The binder covers a surface of shikimate kinase from Bacillota made of several helices and the loops beside them, where hydrophobic side chains lie among acidic and basic ones. All structures and effects on binding described here are computational predictions, not measurements.

Target sequence: MKELTKNIVLIGMPGCGKTTIGKKLSEILKCDFCDVDEYIVNSTGKSINEIFENGEEFFRDIESKSIKEVSSCIPKVISTGGGAIKRKQNIDSLKEKGTIFFINRPIEDICSDVDVKSRPLLKDGVGKIYKLYEERYDLYKNYCDYEIINTDIDKCINQILRYI

Starting binder: ARFLDPSEELSPEEVLAKFEEFLRYFAAQRAAAEGRPGEAEEYAQSPDIDLDAFDMFDDIYGEYERERARQ

The starting binder meets this surface with its first and third helices and serves as the initial running best. Every mutation is in the binder.

## Step 1: Leu51Ala and Asp59Pro

Once Leu51Ala and Asp59Pro are introduced, the predicted interaction weakens. In helix 3, binder Leu51 rests against target Leu132 and Arg136, and binder Asp59 lies beside target Asp37. The variant cannot be placed reliably. Lost packing or a proline-distorted helix could each be responsible.

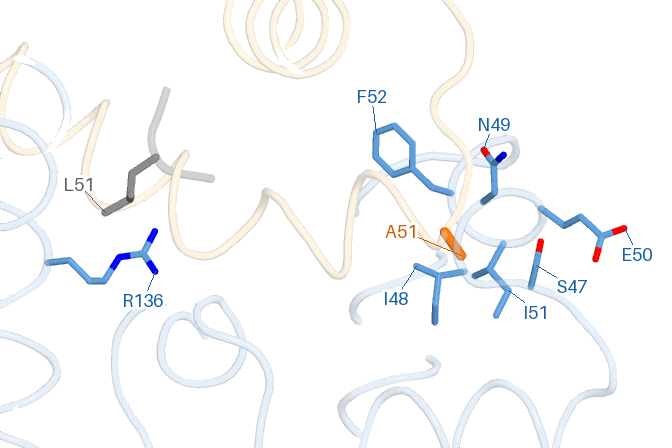
Leu51Ala overlaid on the earlier pose, with the old side chain gray, the new one orange and target residues, including Phe52 and Arg136, blue. In every panel, a dashed line is a polar contact in that particular model; the text goes by what most predictions agree on, which may be fewer bonds.

## Step 2: Arg66Tyr

With Arg66Tyr, the modelled association seems to deteriorate. Binder Arg66, in helix 3, forms a salt bridge with target Glu38. No dependable pose emerges for the variant, but neutral tyrosine cannot keep that charge pair, which plausibly explains the loss.

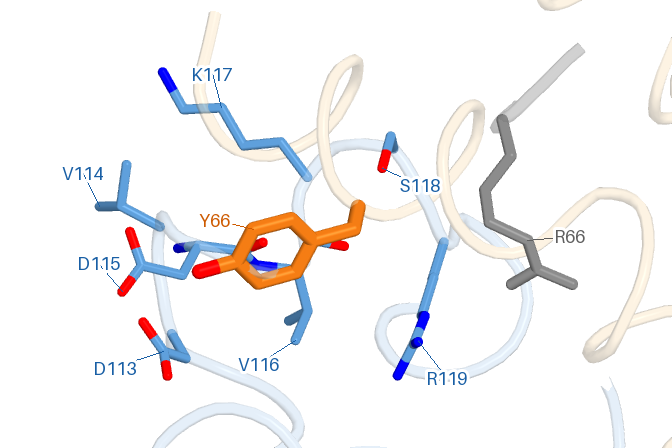
Arg66Tyr overlaid on the earlier pose, with target residues Asp113 through Arg119.

## Step 3: Asp52Leu and Glu63Leu

Carrying Asp52Leu and Glu63Leu, the design is predicted to bind more weakly than the running best. Binder Asp52 pairs with target Lys86 and Arg136, while binder Glu63 hydrogen-bonds to the backbone of target Ile48. The new arrangement is uncertain, though a leucine side chain can fill neither polar role on helix 3.

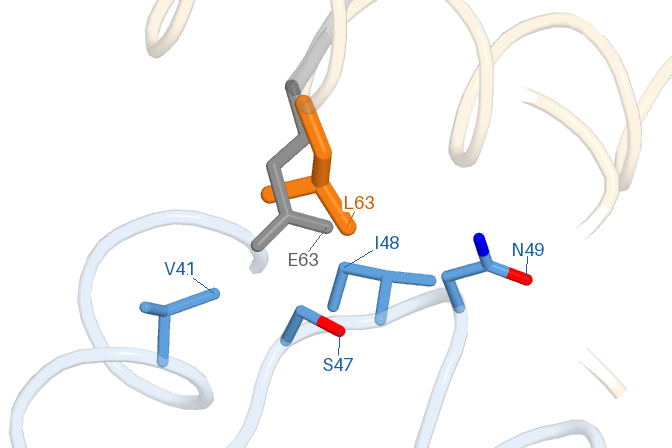
Glu63Leu overlaid on the earlier pose, with target Val41, Ser47, Ile48 and Asn49.

## Step 4: Phe3Ser and Asp58Trp

Once Phe3Ser and Asp58Trp are in place, the computed interaction weakens. Binder Phe3, in a loop, only grazes target Asn49, while binder Asp58, in helix 3, touches target Pro14 and pairs with target Arg119. Without a trustworthy pose, the effect of the bulky tryptophan cannot be told from that of the missing phenylalanine.

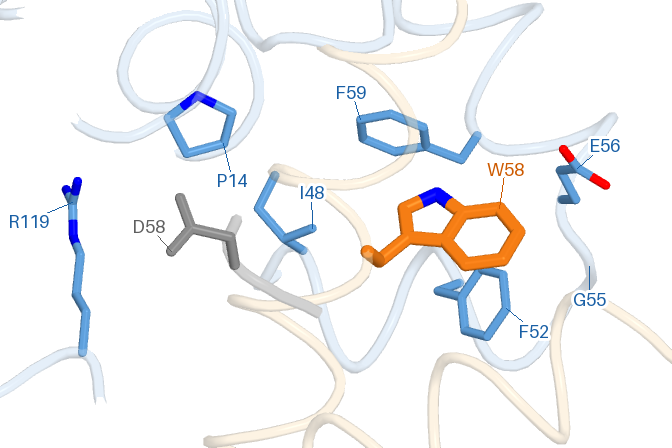
Asp58Trp overlaid on the earlier pose, with target residues including Pro14 and Arg119.

## Step 5: Arg30Tyr and Asp55Ser

With Arg30Tyr and Asp55Ser, the predicted association deteriorates. Binder Arg30, in helix 1, forms a salt bridge with target Glu56. Binder Asp55, in helix 3, sits against target Gly82 and Gly83 and pairs with target Arg136. The new contacts are unresolved, and losing either charge could account for the decline.

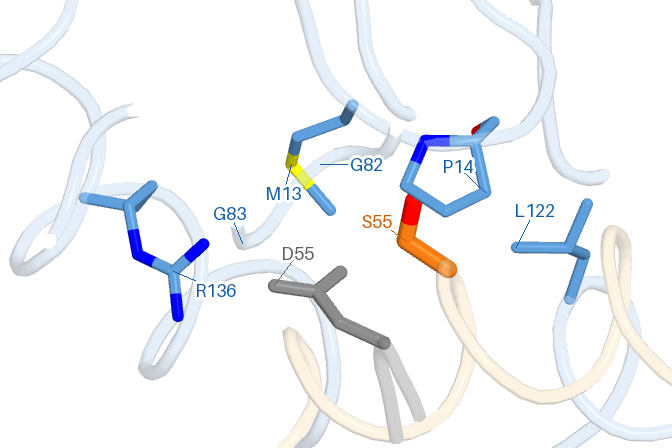
Asp55Ser overlaid on the earlier pose, with target residues including Gly82, Gly83 and Arg136.

## Step 6: Ala1Ser and Asp58Tyr

Carrying Ala1Ser and Asp58Tyr, the design is expected to bind about as well as the running best. Binder Tyr58 stays against target Pro14 and trades the salt bridge with target Arg119 for packing and a hydrogen bond, perhaps an even exchange. Binder Ser1 brushes target Asn49, as alanine does, and also target Glu53. Neither mutation is kept.

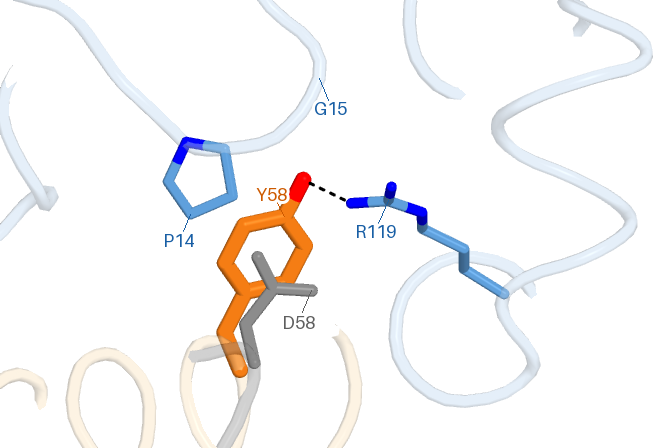
Asp58Tyr with target Pro14, Gly15 and Arg119.

## Step 7: Asp58Ile

Once Asp58Ile is introduced, the predicted interaction persists at about the same strength. The pose shifts, and the side chain leaves target Pro14 and Arg119 for target Phe59. Binder Val15 and Phe19 lose their packing against target Pro120 and Leu121, while binder Arg30 escapes the like charge of target Lys86. These changes may cancel. The starting design remains the running best.

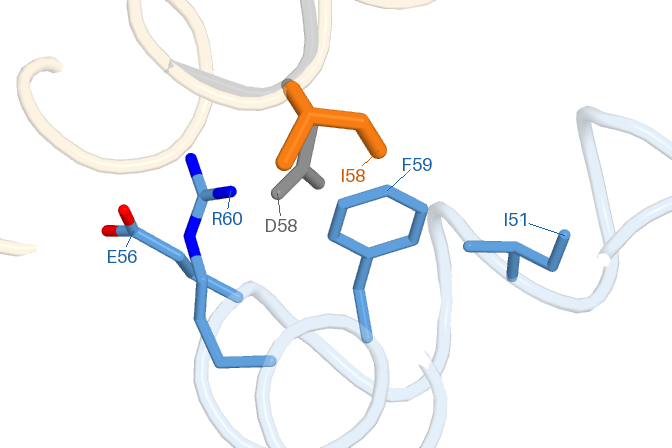
Asp58Ile with target Ile51, Glu56, Phe59 and Arg60, the old binder overlaid on the new pose.

## Step 8: Ile49Trp and Phe57Pro

With Ile49Trp and Phe57Pro, the modelled association seems to worsen. Binder Ile49 lies against target Lys128 and Leu132, and binder Phe57 against target Leu121. The variant has no well-defined placement. Proline within helix 3 is a reasonable suspect, although tryptophan could also crowd its neighbours.

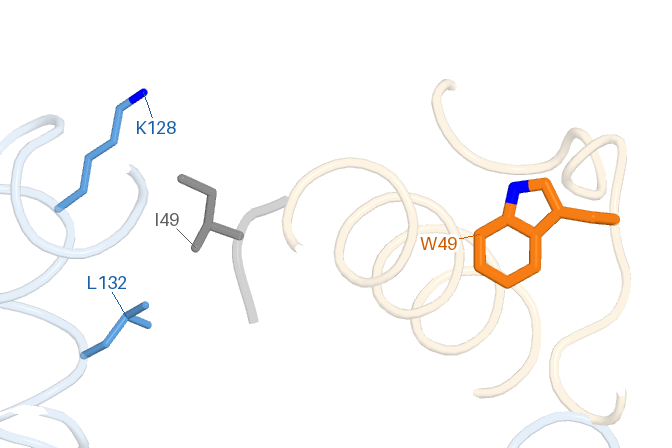
Ile49Trp overlaid on the earlier pose, with target Lys128 and Leu132.

## Step 9: Asp59Ala

Carrying Asp59Ala, the design is predicted to bind more strongly than the running best, and replaces it. Binder Asp59 holds a negative charge close to target Asp37. Alanine instead nestles against target Ile48, while binder Glu63 gives up its own packing there. Relief of repulsion is the likely benefit. Proline also removes this charge in step 1, but it suits a helix poorly and comes with Leu51Ala.

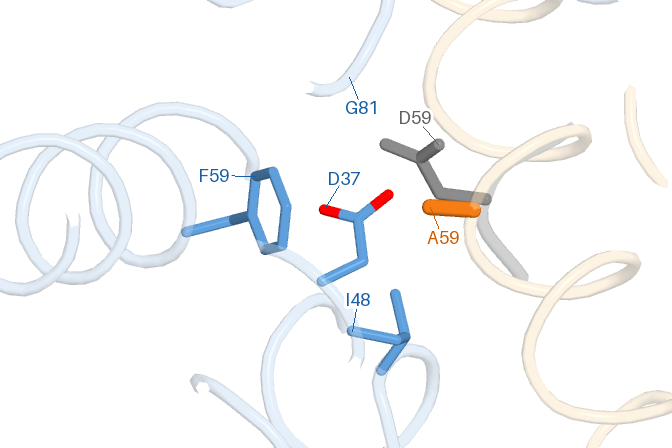
Asp59Ala with target Asp37, Ile48, Phe59 and Gly81.

## Step 10: Asp55His and Ile60Gln

Once Asp55His and Ile60Gln are introduced, the computed interaction weakens sharply. Binder Asp55 pairs with target Arg136 beside target Gly82 and Gly83, and binder Ile60, also in helix 3, covers target Ile48 and Asn49. The new geometry is uncertain. Histidine is larger and lacks the negative charge, while glutamine is more polar than isoleucine, so either may fit poorly.

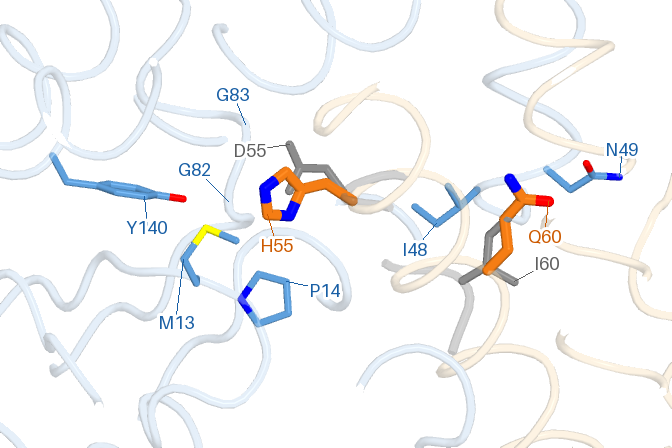
Asp55His and Ile60Gln with target residues including Ile48, Asn49, Gly82 and Gly83.

## Step 11: Ile60Phe and Glu63Gln

With Ile60Phe and Glu63Gln, the predicted association deteriorates. Binder Phe60 keeps the contacts with target Ile48 and Asn49 and adds target Phe52. Binder Gln63, like the glutamate, touches target Val41 and Ser47 and hydrogen-bonds to the backbone of target Ile48. These contacts do not explain the decline.

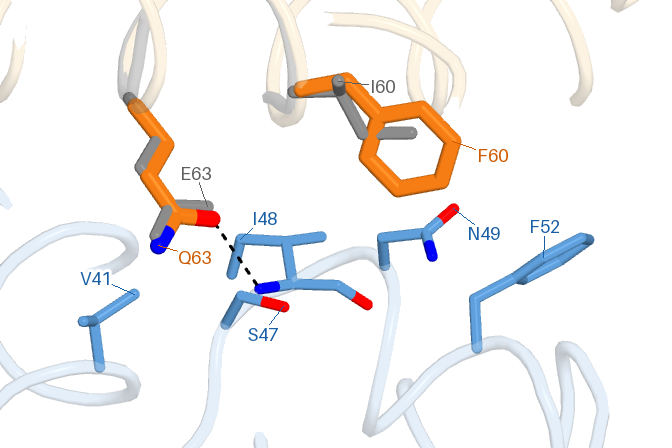
Glu63Gln and Ile60Phe with target Val41, Ser47, Ile48, Asn49 and Phe52.

## Step 12: Ala1Gln and Ile49Thr

Carrying Ala1Gln and Ile49Thr, the design is expected to bind more strongly than the running best, and both mutations join Asp59Ala. Backbone hydrogen bonds at binder position 1 shift from target Asn49 and Glu50 to target Asn49 and Glu53. Binder Ile49, by now against target Gly125 and Ile129, becomes a threonine with no lasting contact. Meanwhile binder Phe19 gains packing with target Ile129, and binder Pro47 with target Leu132. This resettling may help, but neither mutation can be credited alone.

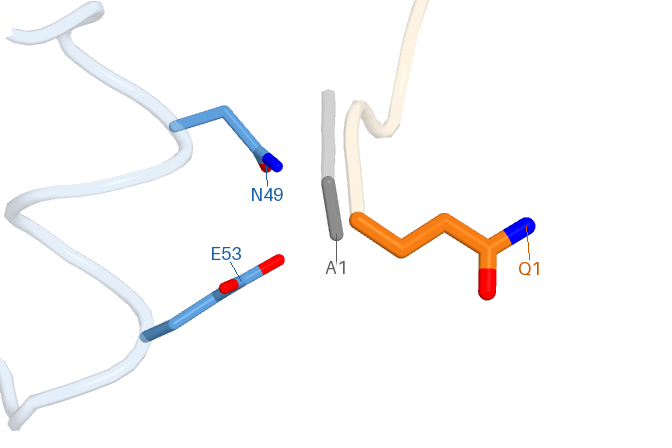
Ala1Gln with target Asn49 and Glu53, the old binder overlaid on the new pose.

## Step 13: Leu51Ser and Phe54Tyr

Once Leu51Ser and Phe54Tyr are in place, the modelled interaction weakens greatly. On helix 3, binder Leu51 meets target Leu132, Tyr133 and Arg136, and binder Phe54 sits among target Pro14, Leu121, Ile129, Tyr130 and Tyr133. The variant finds no convincing pose. Placing hydroxyl groups against this largely hydrophobic patch may be costly.

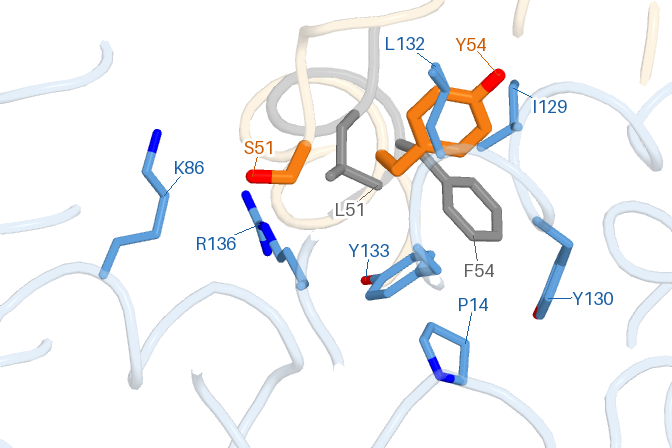
Phe54Tyr and Leu51Ser overlaid on the earlier pose, with target residues including Pro14, Ile129, Leu132 and Tyr133.

## Step 14: Met56Tyr and Ile60Gln

With Met56Tyr and Ile60Gln, the computed association deteriorates markedly. Binder Met56, in helix 3, lies against target Phe52 and Phe59, and binder Ile60 against target Ile48 and Asn49. The new contacts cannot be assigned. A rigid ring may fit worse than flexible methionine, although Ile60Gln, shared with step 10, is also a suspect.

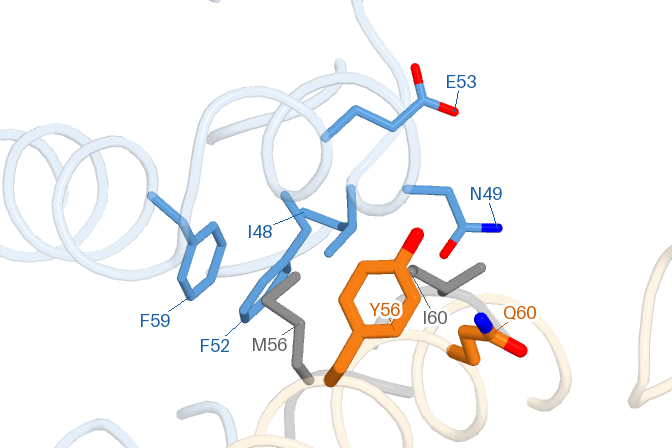
Met56Tyr and Ile60Gln with target Ile48, Asn49, Phe52, Glu53 and Phe59.

## Step 15: Asp55Asn and Glu63Val

Carrying Asp55Asn and Glu63Val, the design is predicted to bind far more weakly than the running best. Binder Asp55 here hydrogen-bonds to target Tyr133 as well as pairing with target Arg136, and asparagine keeps its shape without its charge. A valine side chain cannot replace the hydrogen bond from binder Glu63 to the backbone of target Ile48. With the pose unsettled, either loss may matter.

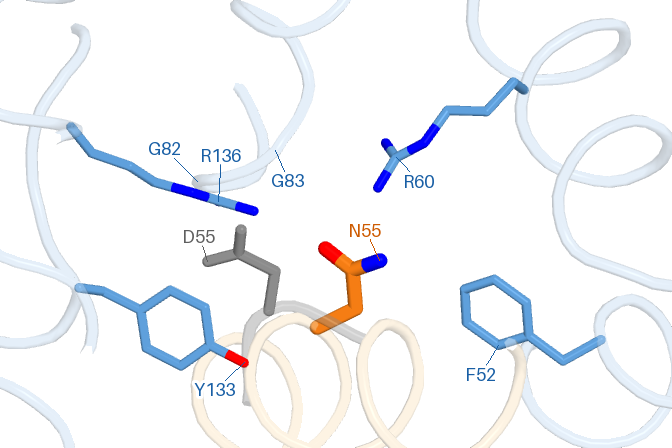
Asp55Asn with target residues including Gly82, Gly83, Tyr133 and Arg136.

## Step 16: Gln29Met and Glu63Gln

Once Gln29Met and Glu63Gln are introduced, the predicted interaction weakens severely. Binder Gln29, in helix 1, hydrogen-bonds to the backbone of target Phe52 and Glu56, a role for which methionine is poorly suited. No reliable pose results. Binder Gln63 keeps the bond to target Ile48 in step 11, which casts suspicion on Gln29Met, but that variant also loses ground.

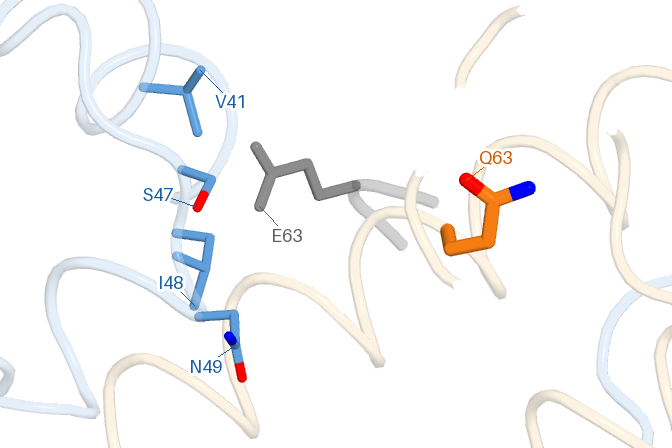
Glu63Gln overlaid on the earlier pose, with target Val41, Ser47, Ile48 and Asn49.

## Step 17: Phe3Thr and Arg66Lys

With Phe3Thr and Arg66Lys, the modelled association seems to deteriorate steeply. In the running best, binder Phe3 only skims target Asn49, and binder Arg66 leans on target Glu38 without a salt bridge. The variant's placement is unclear, and these modest contacts leave so large a drop unexplained.

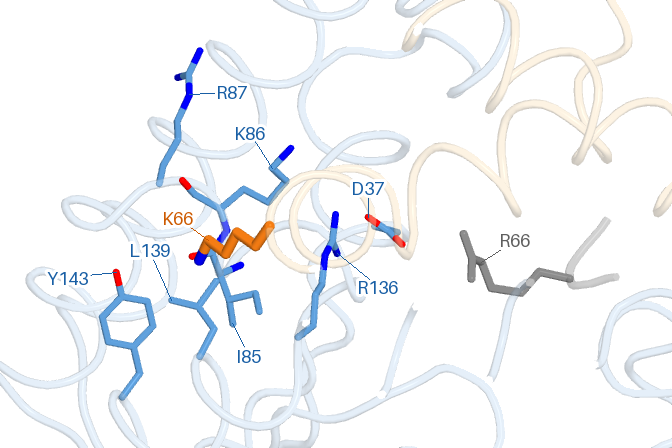
Arg66Lys overlaid on the earlier pose, with target residues including Asp37, Lys86 and Arg136.

## Step 18: Asp48Glu and Asp50Gln

Carrying Asp48Glu and Asp50Gln, the design is expected to bind more strongly than the running best, and both mutations are kept. Early in helix 3, binder position 48 goes from no stable contact to light touches on target Lys86 and Leu132. Binder position 50 swaps a faint contact with target Leu132 for one with target Leu121. Farther away, binder Gln1 gains backbone hydrogen bonds with target Ser47 and Glu50, and binder Phe3 settles against target Asn49, so the benefit may be indirect.

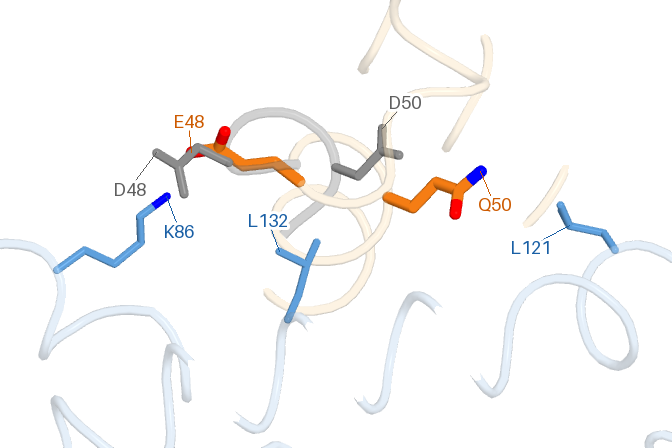
Asp48Glu and Asp50Gln with target Lys86, Leu121 and Leu132.

## Step 19: Leu16Arg and Phe26Tyr

Once Leu16Arg and Phe26Tyr are introduced, the computed interaction weakens, and the running best stands. In helix 1, binder Leu16 contacts target Val114, Asp115 and Arg119, whereas arginine turns to target Leu121. Binder Tyr26 keeps the packing against target Phe52 and Glu56 and adds a hydrogen bond to the latter. Binder Tyr61 gains contact with target Ser118, but binder Gln1 loses its bonds to target Ser47 and Glu50. The lost contacts may outweigh the new ones.

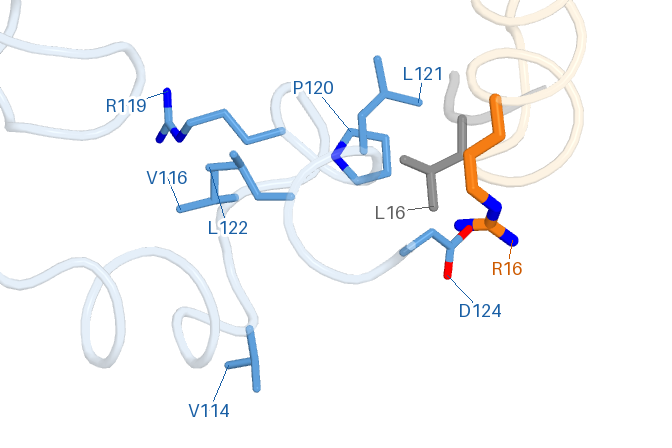
Leu16Arg with target residues including Val114, Arg119 and Leu121.

## The resulting design

The overall best is the design from step 18, carrying Ala1Gln, Asp48Glu, Ile49Thr, Asp50Gln and Asp59Ala. It is predicted to bind far better than the start, with a confidently modelled interface.

Final binder: QRFLDPSEELSPEEVLAKFEEFLRYFAAQRAAAEGRPGEAEEYAQSPETQLDAFDMFDAIYGEYERERARQ

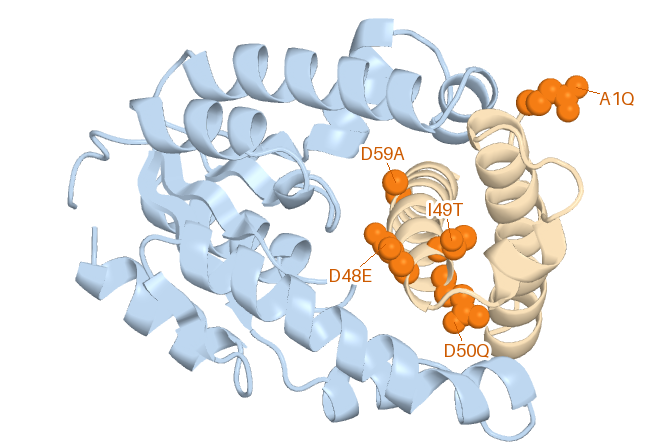
The whole final complex, with the target pale blue, the binder pale orange and side chains that differ from the start as orange spheres.

## What this target wants

The predictions favor a binder whose helix 3 combines hydrophobic packing with well-placed charges. Binder Leu51, Phe54, Met56 and Ile60 cover target Leu132, Pro14, Phe52 and Ile48, respectively. Aspartates at binder positions 52 and 55 pair with target Arg136, binder Glu63 reaches the backbone of target Ile48, and binder Arg66 faces target Asp35 and Glu38. On helix 1, the favored design surrounds target Phe52 with aromatic rings and keeps binder Leu16 for packing, binder Gln29 for hydrogen bonds to the target backbone and binder Arg30 opposite target Glu56. Most of these preferences rest on paired mutations or modelled contacts, so their individual weights are uncertain.

The clearest predicted gain comes from small, neutral alanine at binder position 59. Binder position 58 tolerates isoleucine and, alongside Ala1Ser, tyrosine. The other gains come from paired polar substitutions at the rim, at binder positions 1, 48, 49 and 50. The predictions argue against an acid beside target Asp37, prolines in the middle of helix 3, polar replacements on its hydrophobic face and loss of the acids that meet target Arg136.